Biochemist: The site on this response regulatory domain-containing protein from Sphingobacteriaceae mixes greasy side chains with many carboxylates. How does a binder cover the first without stranding the second away from water? The target sequence is MTAAKSQKKIAIFDDDDDILAICEYVLSEDGWEVRTFLECDNVVETVEAFSPDVIIMDNWIPKIGGIEATRQLKASAYNQIPVIYFSANRDVKQLAEQAGAETFLAKPFDVELLKQLVNDTVARFG

Our starting minibinder, with 64 residues, is SPPATEGEIERAFDEMREILRERGYSARSIEAVTEAAEARAGPAAKRMPPAEVRRYLENLARKV

Structural biologist: All the structures here are computer models, and effects on binding are predicted from them rather than measured. The binder's second and third helices lie against a nonpolar patch that includes the target's Ile22, Phe109 and Val111, bordered by acids such as Asp16, Asp18 and Asp110. Each mutant is compared with the parent, the best design up to that point.

Biochemist: Is p.Ser29Glu, in the binder's second helix, a gain-of-affinity edit?

Structural biologist: No, predicted affinity falls sharply. The parent's serine hydrogen-bonds to the target's Asp110, whereas the mutant cannot be placed reliably. A longer, negative side chain probably meets repulsion there.

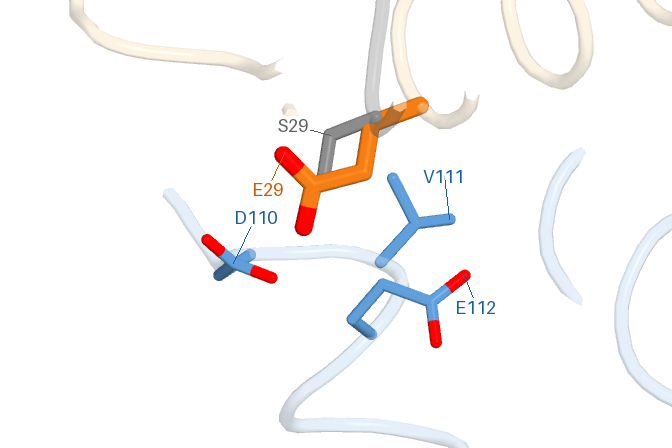
The p.Ser29Glu edit near target Asp110, Val111 and Glu112, with the old side chain gray, the new one orange and target residues blue. Only one of the repeated predictions is pictured each time, with dashes for its possible hydrogen bonds; the text follows the consensus of the predictions, so the two can differ.

Biochemist: Does p.Tyr56Leu, in the third helix, compromise binding?

Structural biologist: No, it roughly matches the parent in the prediction. Tyrosine rests against the target's Asp18 and hydrogen-bonds to it; leucine makes no lasting contact. Elsewhere, binder Ser29 loses its hydrogen bond and Arg23 leaves target Pro108, while binder Val64 picks up target Val111. The tyrosine appears dispensable.

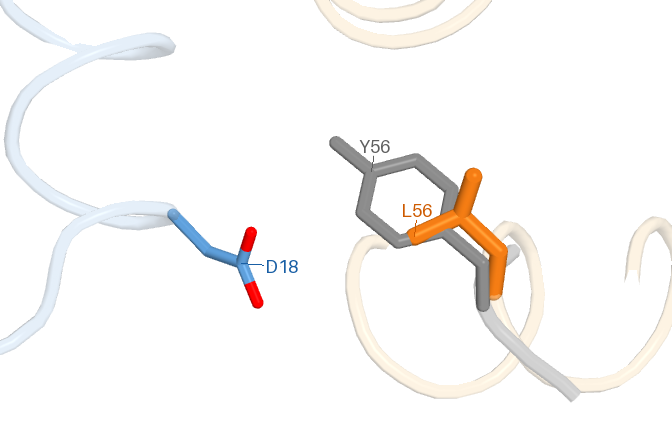
The p.Tyr56Leu edit beside target Asp18.

Biochemist: Is p.Tyr56Lys a tighter or a looser binder?

Structural biologist: Looser, by prediction. Lysine could pair with the target's Asp18, but finds no stable partner. Despite some new contacts elsewhere, binder Ser29 and Val33 let go of target Asp110 and Val111. Leucine also gives up Asp18, so that loss alone cannot explain the difference.

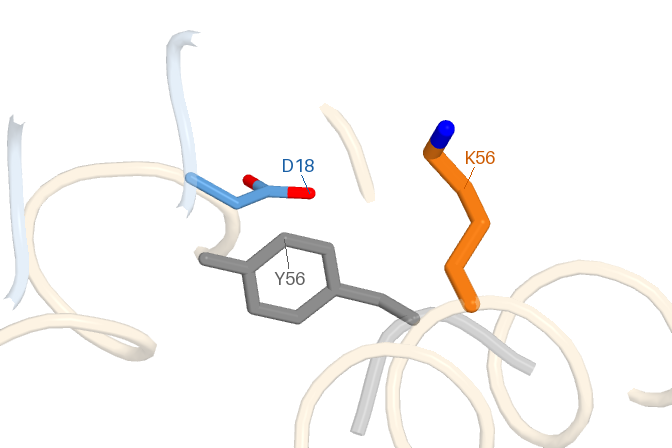
The p.Tyr56Lys edit beside target Asp18.

Biochemist: Could p.Ser29Ala, p.Leu60Ile and p.Lys63Tyr together give a tighter hold?

Structural biologist: No, a much looser hold is expected, with no dependable binding geometry. In the parent's third helix, Leu60 lies against target Asp18 and Ile22, and Lys63 forms salt bridges with Asp16 and Asp18. The edits reshape the leucine and remove both that charge and the serine hydroxyl, so I cannot single one out.

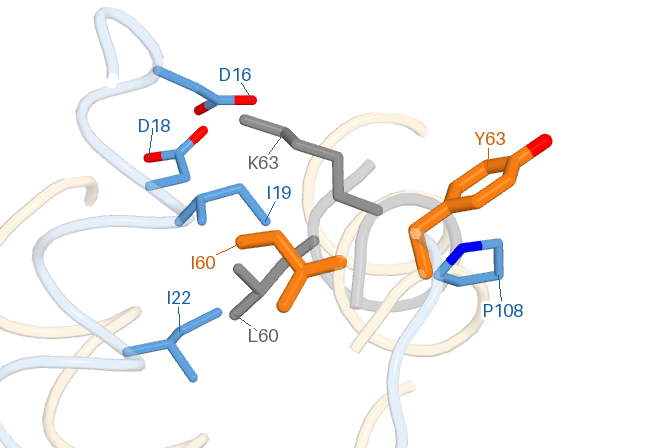
The p.Lys63Tyr and p.Leu60Ile edits near target Asp16, Asp18, Ile19 and Ile22.

Biochemist: Should p.Arg40Tyr, p.Lys63Arg and p.Val64Arg go into affinity maturation?

Structural biologist: No, they seem to undermine predicted binding badly, and the arrangement becomes uncertain. The binder's second helix gives up the Arg40 salt bridge to target Asp18. Its terminal Val64, which nestles against target Ile22 and Phe109, becomes large and charged. Either could hurt, as could the bulkier cation at position 63.

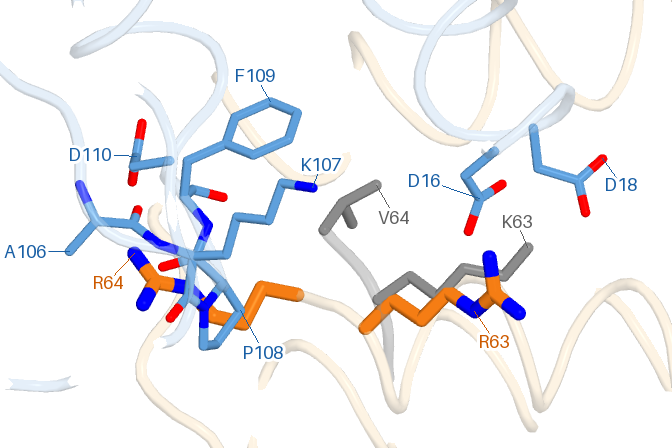
The p.Lys63Arg and p.Val64Arg edits, overlaid on the parent's pose, near target Asp16, Asp18 and Phe109.

Biochemist: Does p.Glu35Lys, in the second helix, raise affinity?

Structural biologist: No, predicted affinity is essentially unchanged. Both side chains lean on the target's Tyr25, although binder Val33 loses touch with target Val111. Their methylene groups may matter more here than their charge. We keep the parent.

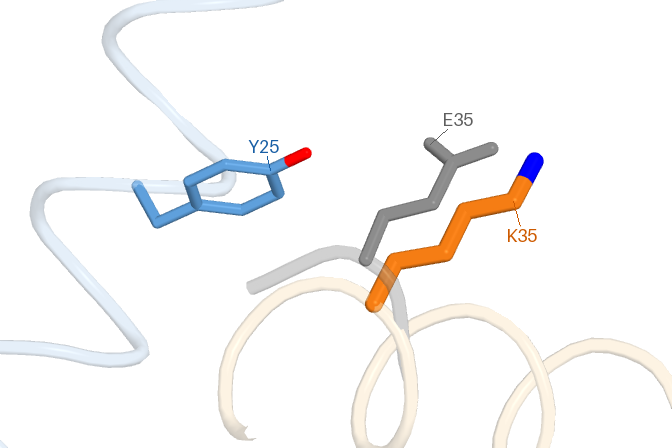
The p.Glu35Lys edit beside target Tyr25.

Biochemist: Does p.Ser29Ala alone compromise binding?

Structural biologist: Yes, it does in the model, and no convincing placement emerges. Alanine cannot supply the serine's hydrogen bond to target Asp110. With the glutamate result, this suggests that the position prefers a small hydrogen-bond donor.

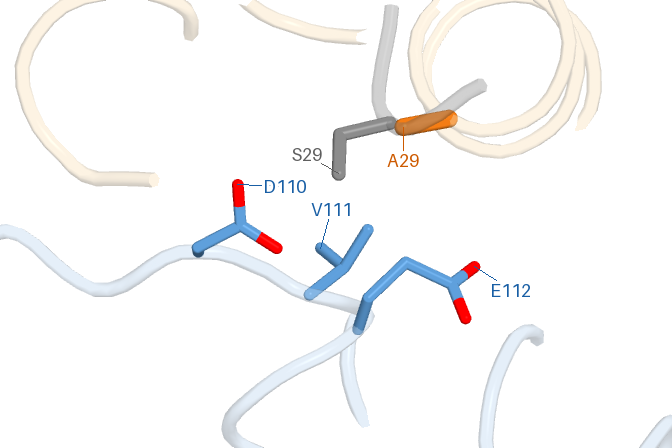
The p.Ser29Ala edit near target Asp110, Val111 and Glu112.

Biochemist: Is p.Ala32Leu, also in the second helix, tighter or looser?

Structural biologist: Much tighter, the prediction says. Alanine only grazes the target's Tyr25 and Val111, whereas leucine settles against Val111 and Glu112. It probably fills spare room and shields nonpolar surface from water. This mutant becomes the parent.

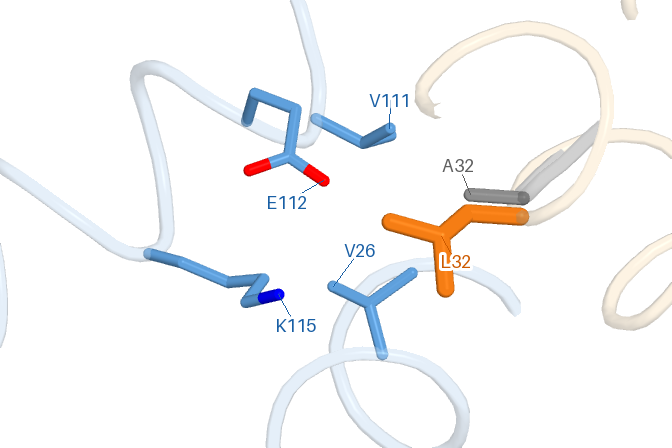
The p.Ala32Leu edit near target Val26, Val111, Glu112 and Lys115.

Biochemist: Could p.Leu32Arg, p.Arg40Met and p.Lys63Tyr tighten the hold?

Structural biologist: No, the computed hold is far looser, and the binder has no well-defined position. A charge replaces the leucine beside target Val111, while the cations that pair with target Asp16 and Asp18 become neutral. Each change is a plausible liability, but their effects cannot be separated.

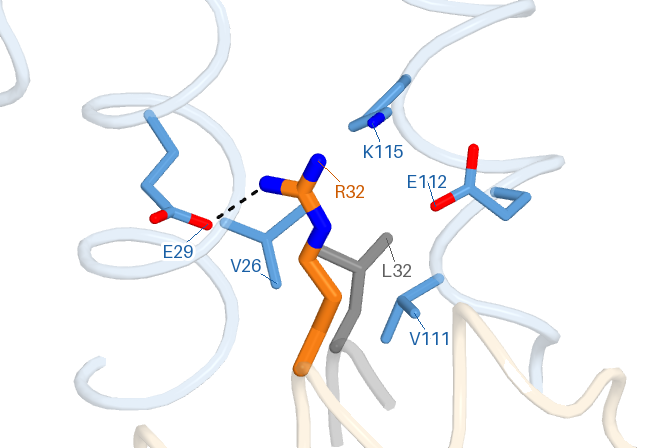
The p.Leu32Arg edit near target Val26, Glu29, Val111 and Glu112.

Biochemist: Should p.Tyr25Gln, p.Arg40His and p.Ala45Leu go into affinity maturation?

Structural biologist: Yes, together they seem to boost predicted binding greatly. In the binder's first connecting loop, glutamine touches target Asp110 as tyrosine did. His40 trades arginine's salt bridge with target Asp18 for a hydrogen bond, keeping contact with Ala21 but leaving Asp17. Position 45, in the second helix, has no persistent target contact either way. Meanwhile, binder Arg28 gains a salt bridge to target Glu29, and Leu32 reaches target Val26. The helix may sit better, though no single edit can take the credit. All three carry forward in the new parent.

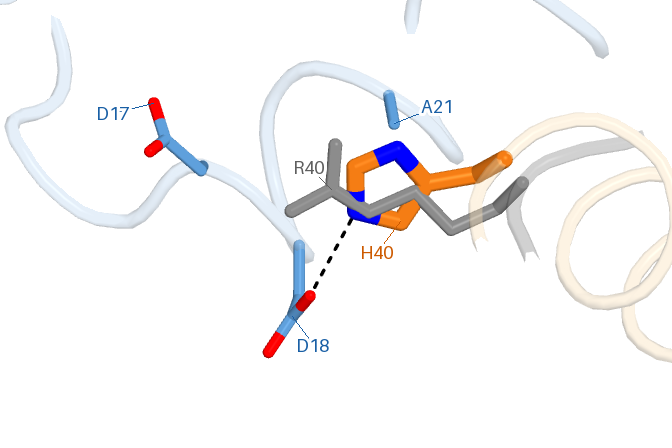
The p.Arg40His edit near target Asp17, Asp18 and Ala21.

Biochemist: Is p.Lys63Gln a gain-of-affinity edit?

Structural biologist: No, it reduces predicted affinity. Glutamine still touches the target's Ile19 but cannot form lysine's salt bridges with Asp16 and Asp18. Binder Leu60 and Val64 also lose some packing. Polarity without charge seems insufficient beside these acids.

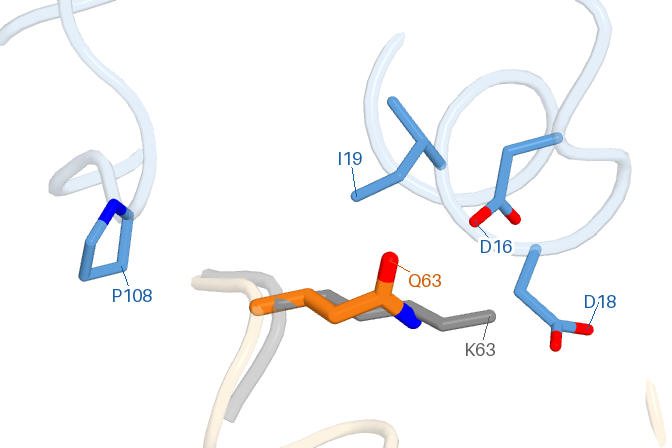
The p.Lys63Gln edit near target Asp16, Asp18 and Ile19.

Biochemist: Do p.Arg23His, p.Glu35Ile and p.Arg62Tyr compromise binding?

Structural biologist: Yes, the modelled binding is weaker. In the first helix, histidine loses arginine's contact with target Pro108. Ile35 stays against target Tyr25 but lacks the hydrogen bond that glutamate makes in this parent, and binder Ala39 slips off that ring. Position 62, in the third helix, merely brushes Pro108 either way. Those losses may outweigh removing an acid near target Glu29.

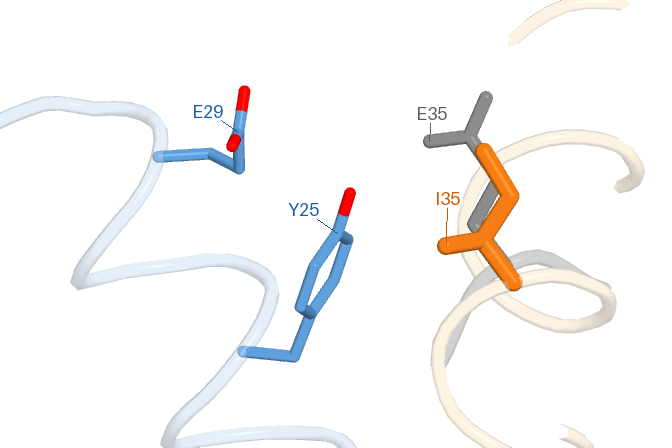
The p.Glu35Ile edit near target Tyr25 and Glu29.

Biochemist: With p.Arg28Glu, p.Ser29Thr and p.Ala39Glu in the second helix, is the mutant tighter or looser?

Structural biologist: It is predicted to be looser. Reversing the charge at position 28 removes the salt bridge to target Glu29 and puts an acid near target Glu112. Threonine hydrogen-bonds to Glu112 instead of Asp110, while position 39 stays on target Tyr25. Binder Leu32 and Val33 both leave target Val111, although Val64 reaches it. Repulsion and disturbed packing could each contribute.

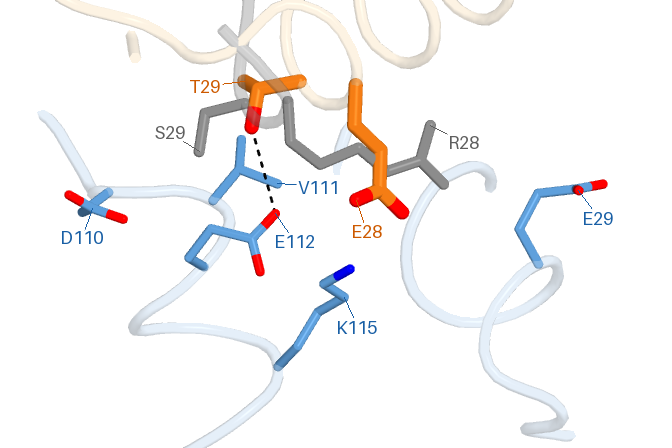
The p.Ser29Thr and p.Arg28Glu edits near target Glu29, Asp110, Val111 and Glu112.

Biochemist: Could p.Arg23Phe, p.Lys63Val and p.Val64Met give a tighter hold?

Structural biologist: No, expect a far looser one. Phe23 loses target Pro108, and Val63 keeps Ile19 but forfeits the salt bridges. Met64 preserves the packing on target Ile22 and Phe109 and adds a backbone hydrogen bond to the latter. Other hydrogen bonds appear too, apparently without compensating. The missing lysine is a suspect, given the glutamine mutant.

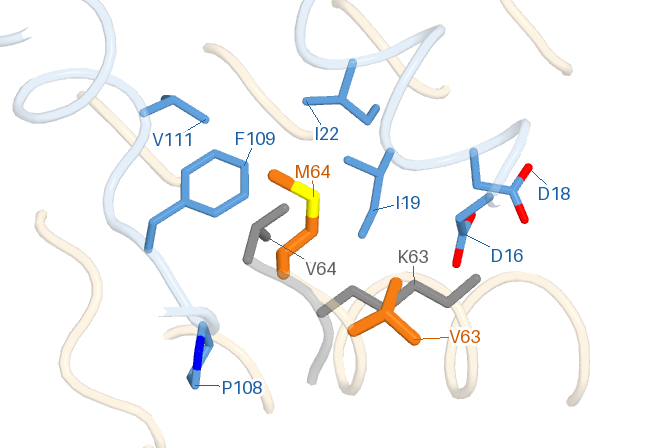
The p.Val64Met and p.Lys63Val edits near target Asp16, Asp18, Ile22 and Phe109.

Biochemist: Should p.Lys63Phe go into affinity maturation?

Structural biologist: No, it seems to undermine computed binding severely. Phenylalanine contacts target Ile19 and Lys107, and its backbone hydrogen-bonds to Phe109, but the salt bridges vanish and binder Leu32 leaves target Val26. A nonpolar ring probably leaves Asp16 and Asp18 poorly compensated.

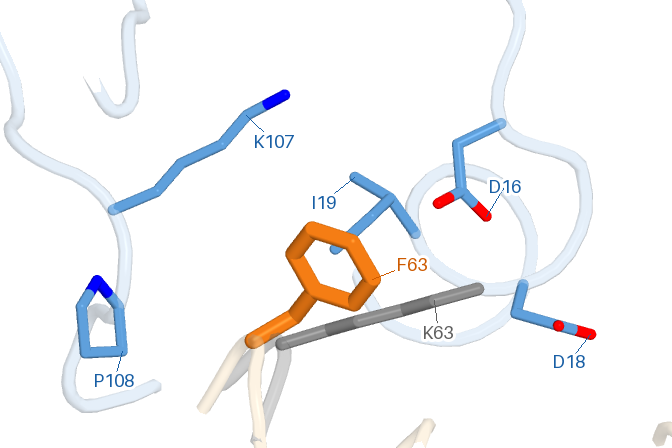
The p.Lys63Phe edit near target Asp16, Asp18, Ile19 and Lys107.

Biochemist: Do p.Leu32Phe, p.Glu35Ile and p.Arg62Leu bring a gain in affinity?

Structural biologist: No, predicted affinity drops steeply. Phe32 keeps target Val26 and Val111 and adds Tyr25 and Glu29, but binder Arg28 loses its salt bridge to that glutamate. Ile35 again lacks the hydrogen bond to target Tyr25, and Leu62 hardly reaches the target. The ring may crowd the site, though it is not tested alone.

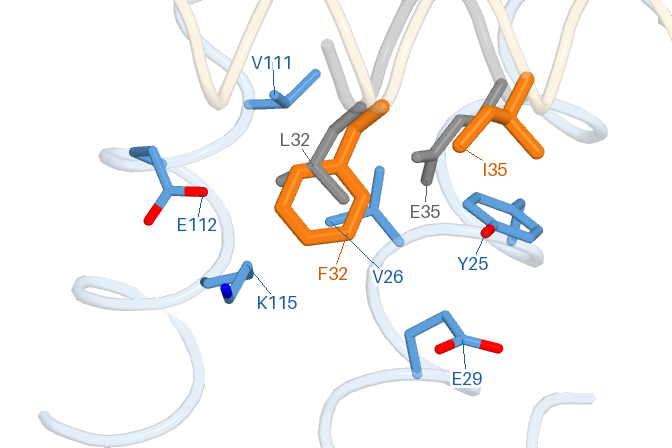
The p.Leu32Phe and p.Glu35Ile edits near target Tyr25, Val26, Glu29 and Val111.

Biochemist: Do p.Gln25Glu, p.Leu32Val and p.Ala39Leu compromise binding?

Structural biologist: Yes, according to the prediction. Binder Glu25 places a negative charge beside target Asp110, where glutamine is neutral. The shorter Val32 touches target Tyr25 and Val111 but misses Val26, and Leu39 rests on Tyr25 as alanine does. Repulsion, reduced reach or both could be responsible.

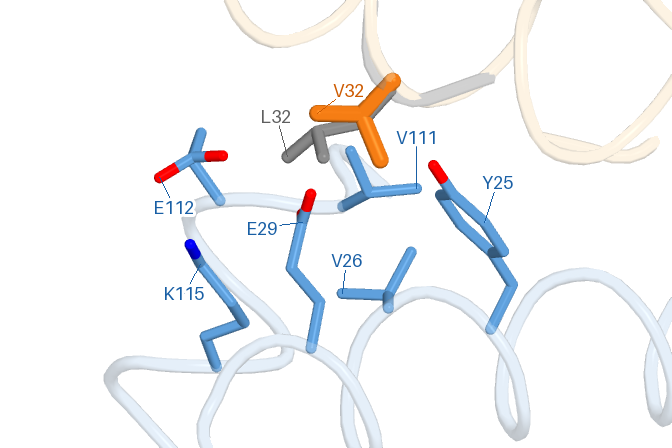
The p.Leu32Val edit near target Tyr25, Val26 and Val111.

Biochemist: Is p.Leu60Gln a tighter or a looser binder?

Structural biologist: Far looser in the model. Glutamine touches the same target residues, Asp18 and Ile22, but an amide against isoleucine probably gives up water without adequate replacement. Farther away, binder Gln25 leaves target Asp110, and Arg28 leaves Glu29 and Glu112, hinting that the whole binder shifts.

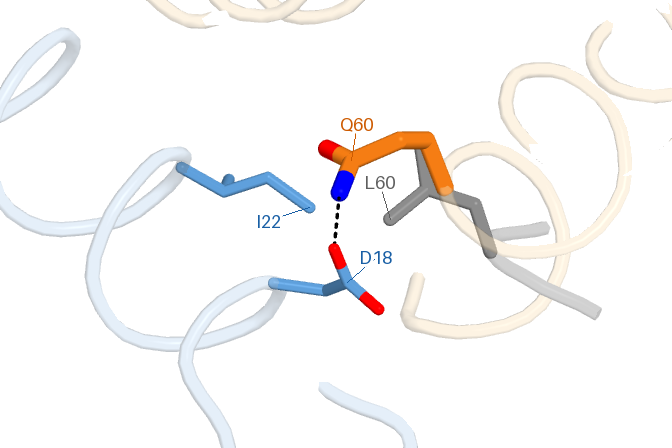
The p.Leu60Gln edit near target Asp18 and Ile22.

Biochemist: Which design comes out best overall?

Structural biologist: The one carrying p.Tyr25Gln, p.Ala32Leu, p.Arg40His and p.Ala45Leu. It has a confidently modelled interface and is predicted to bind far better than the start. Its sequence is SPPATEGEIERAFDEMREILRERGQSARSIELVTEAAEAHAGPALKRMPPAEVRRYLENLARKV

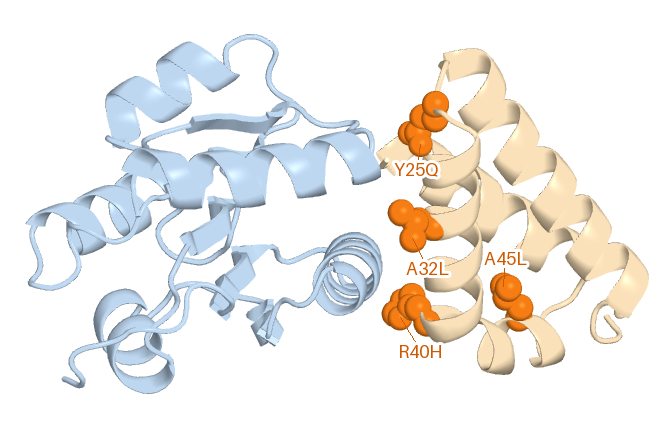
The whole final complex, with the target pale blue, the binder pale orange and side chains that differ from the start as orange spheres.

Biochemist: So what does this target want from a binder?

Structural biologist: The predictions favor a nonpolar center with carefully placed polar groups around it. On the binder, that means Leu32 against target Val26 and Val111, and Leu60 against Ile22, supported by binder Val33, Ala36 and Val64. At the edges, they favor Lys63 for target Asp16 and Asp18, and a small donor, Ser29, near Asp110. Single edits support positions 29, 32, 60 and 63. Binder Gln25, His40 and the Arg28 salt bridge belong to the best design, but their separate contributions are unknown. Positions 35 and 56 tolerate some change in the starting design.

The models argue against neutralizing position 63, making position 60 polar, or putting an acid at 29. More tentatively, avoid acids at 25 and 28, and side chains at 32 that are charged, bulkier than leucine or shorter. Extra contacts are no reason to accept an edit that leaves the target's carboxylates without partners.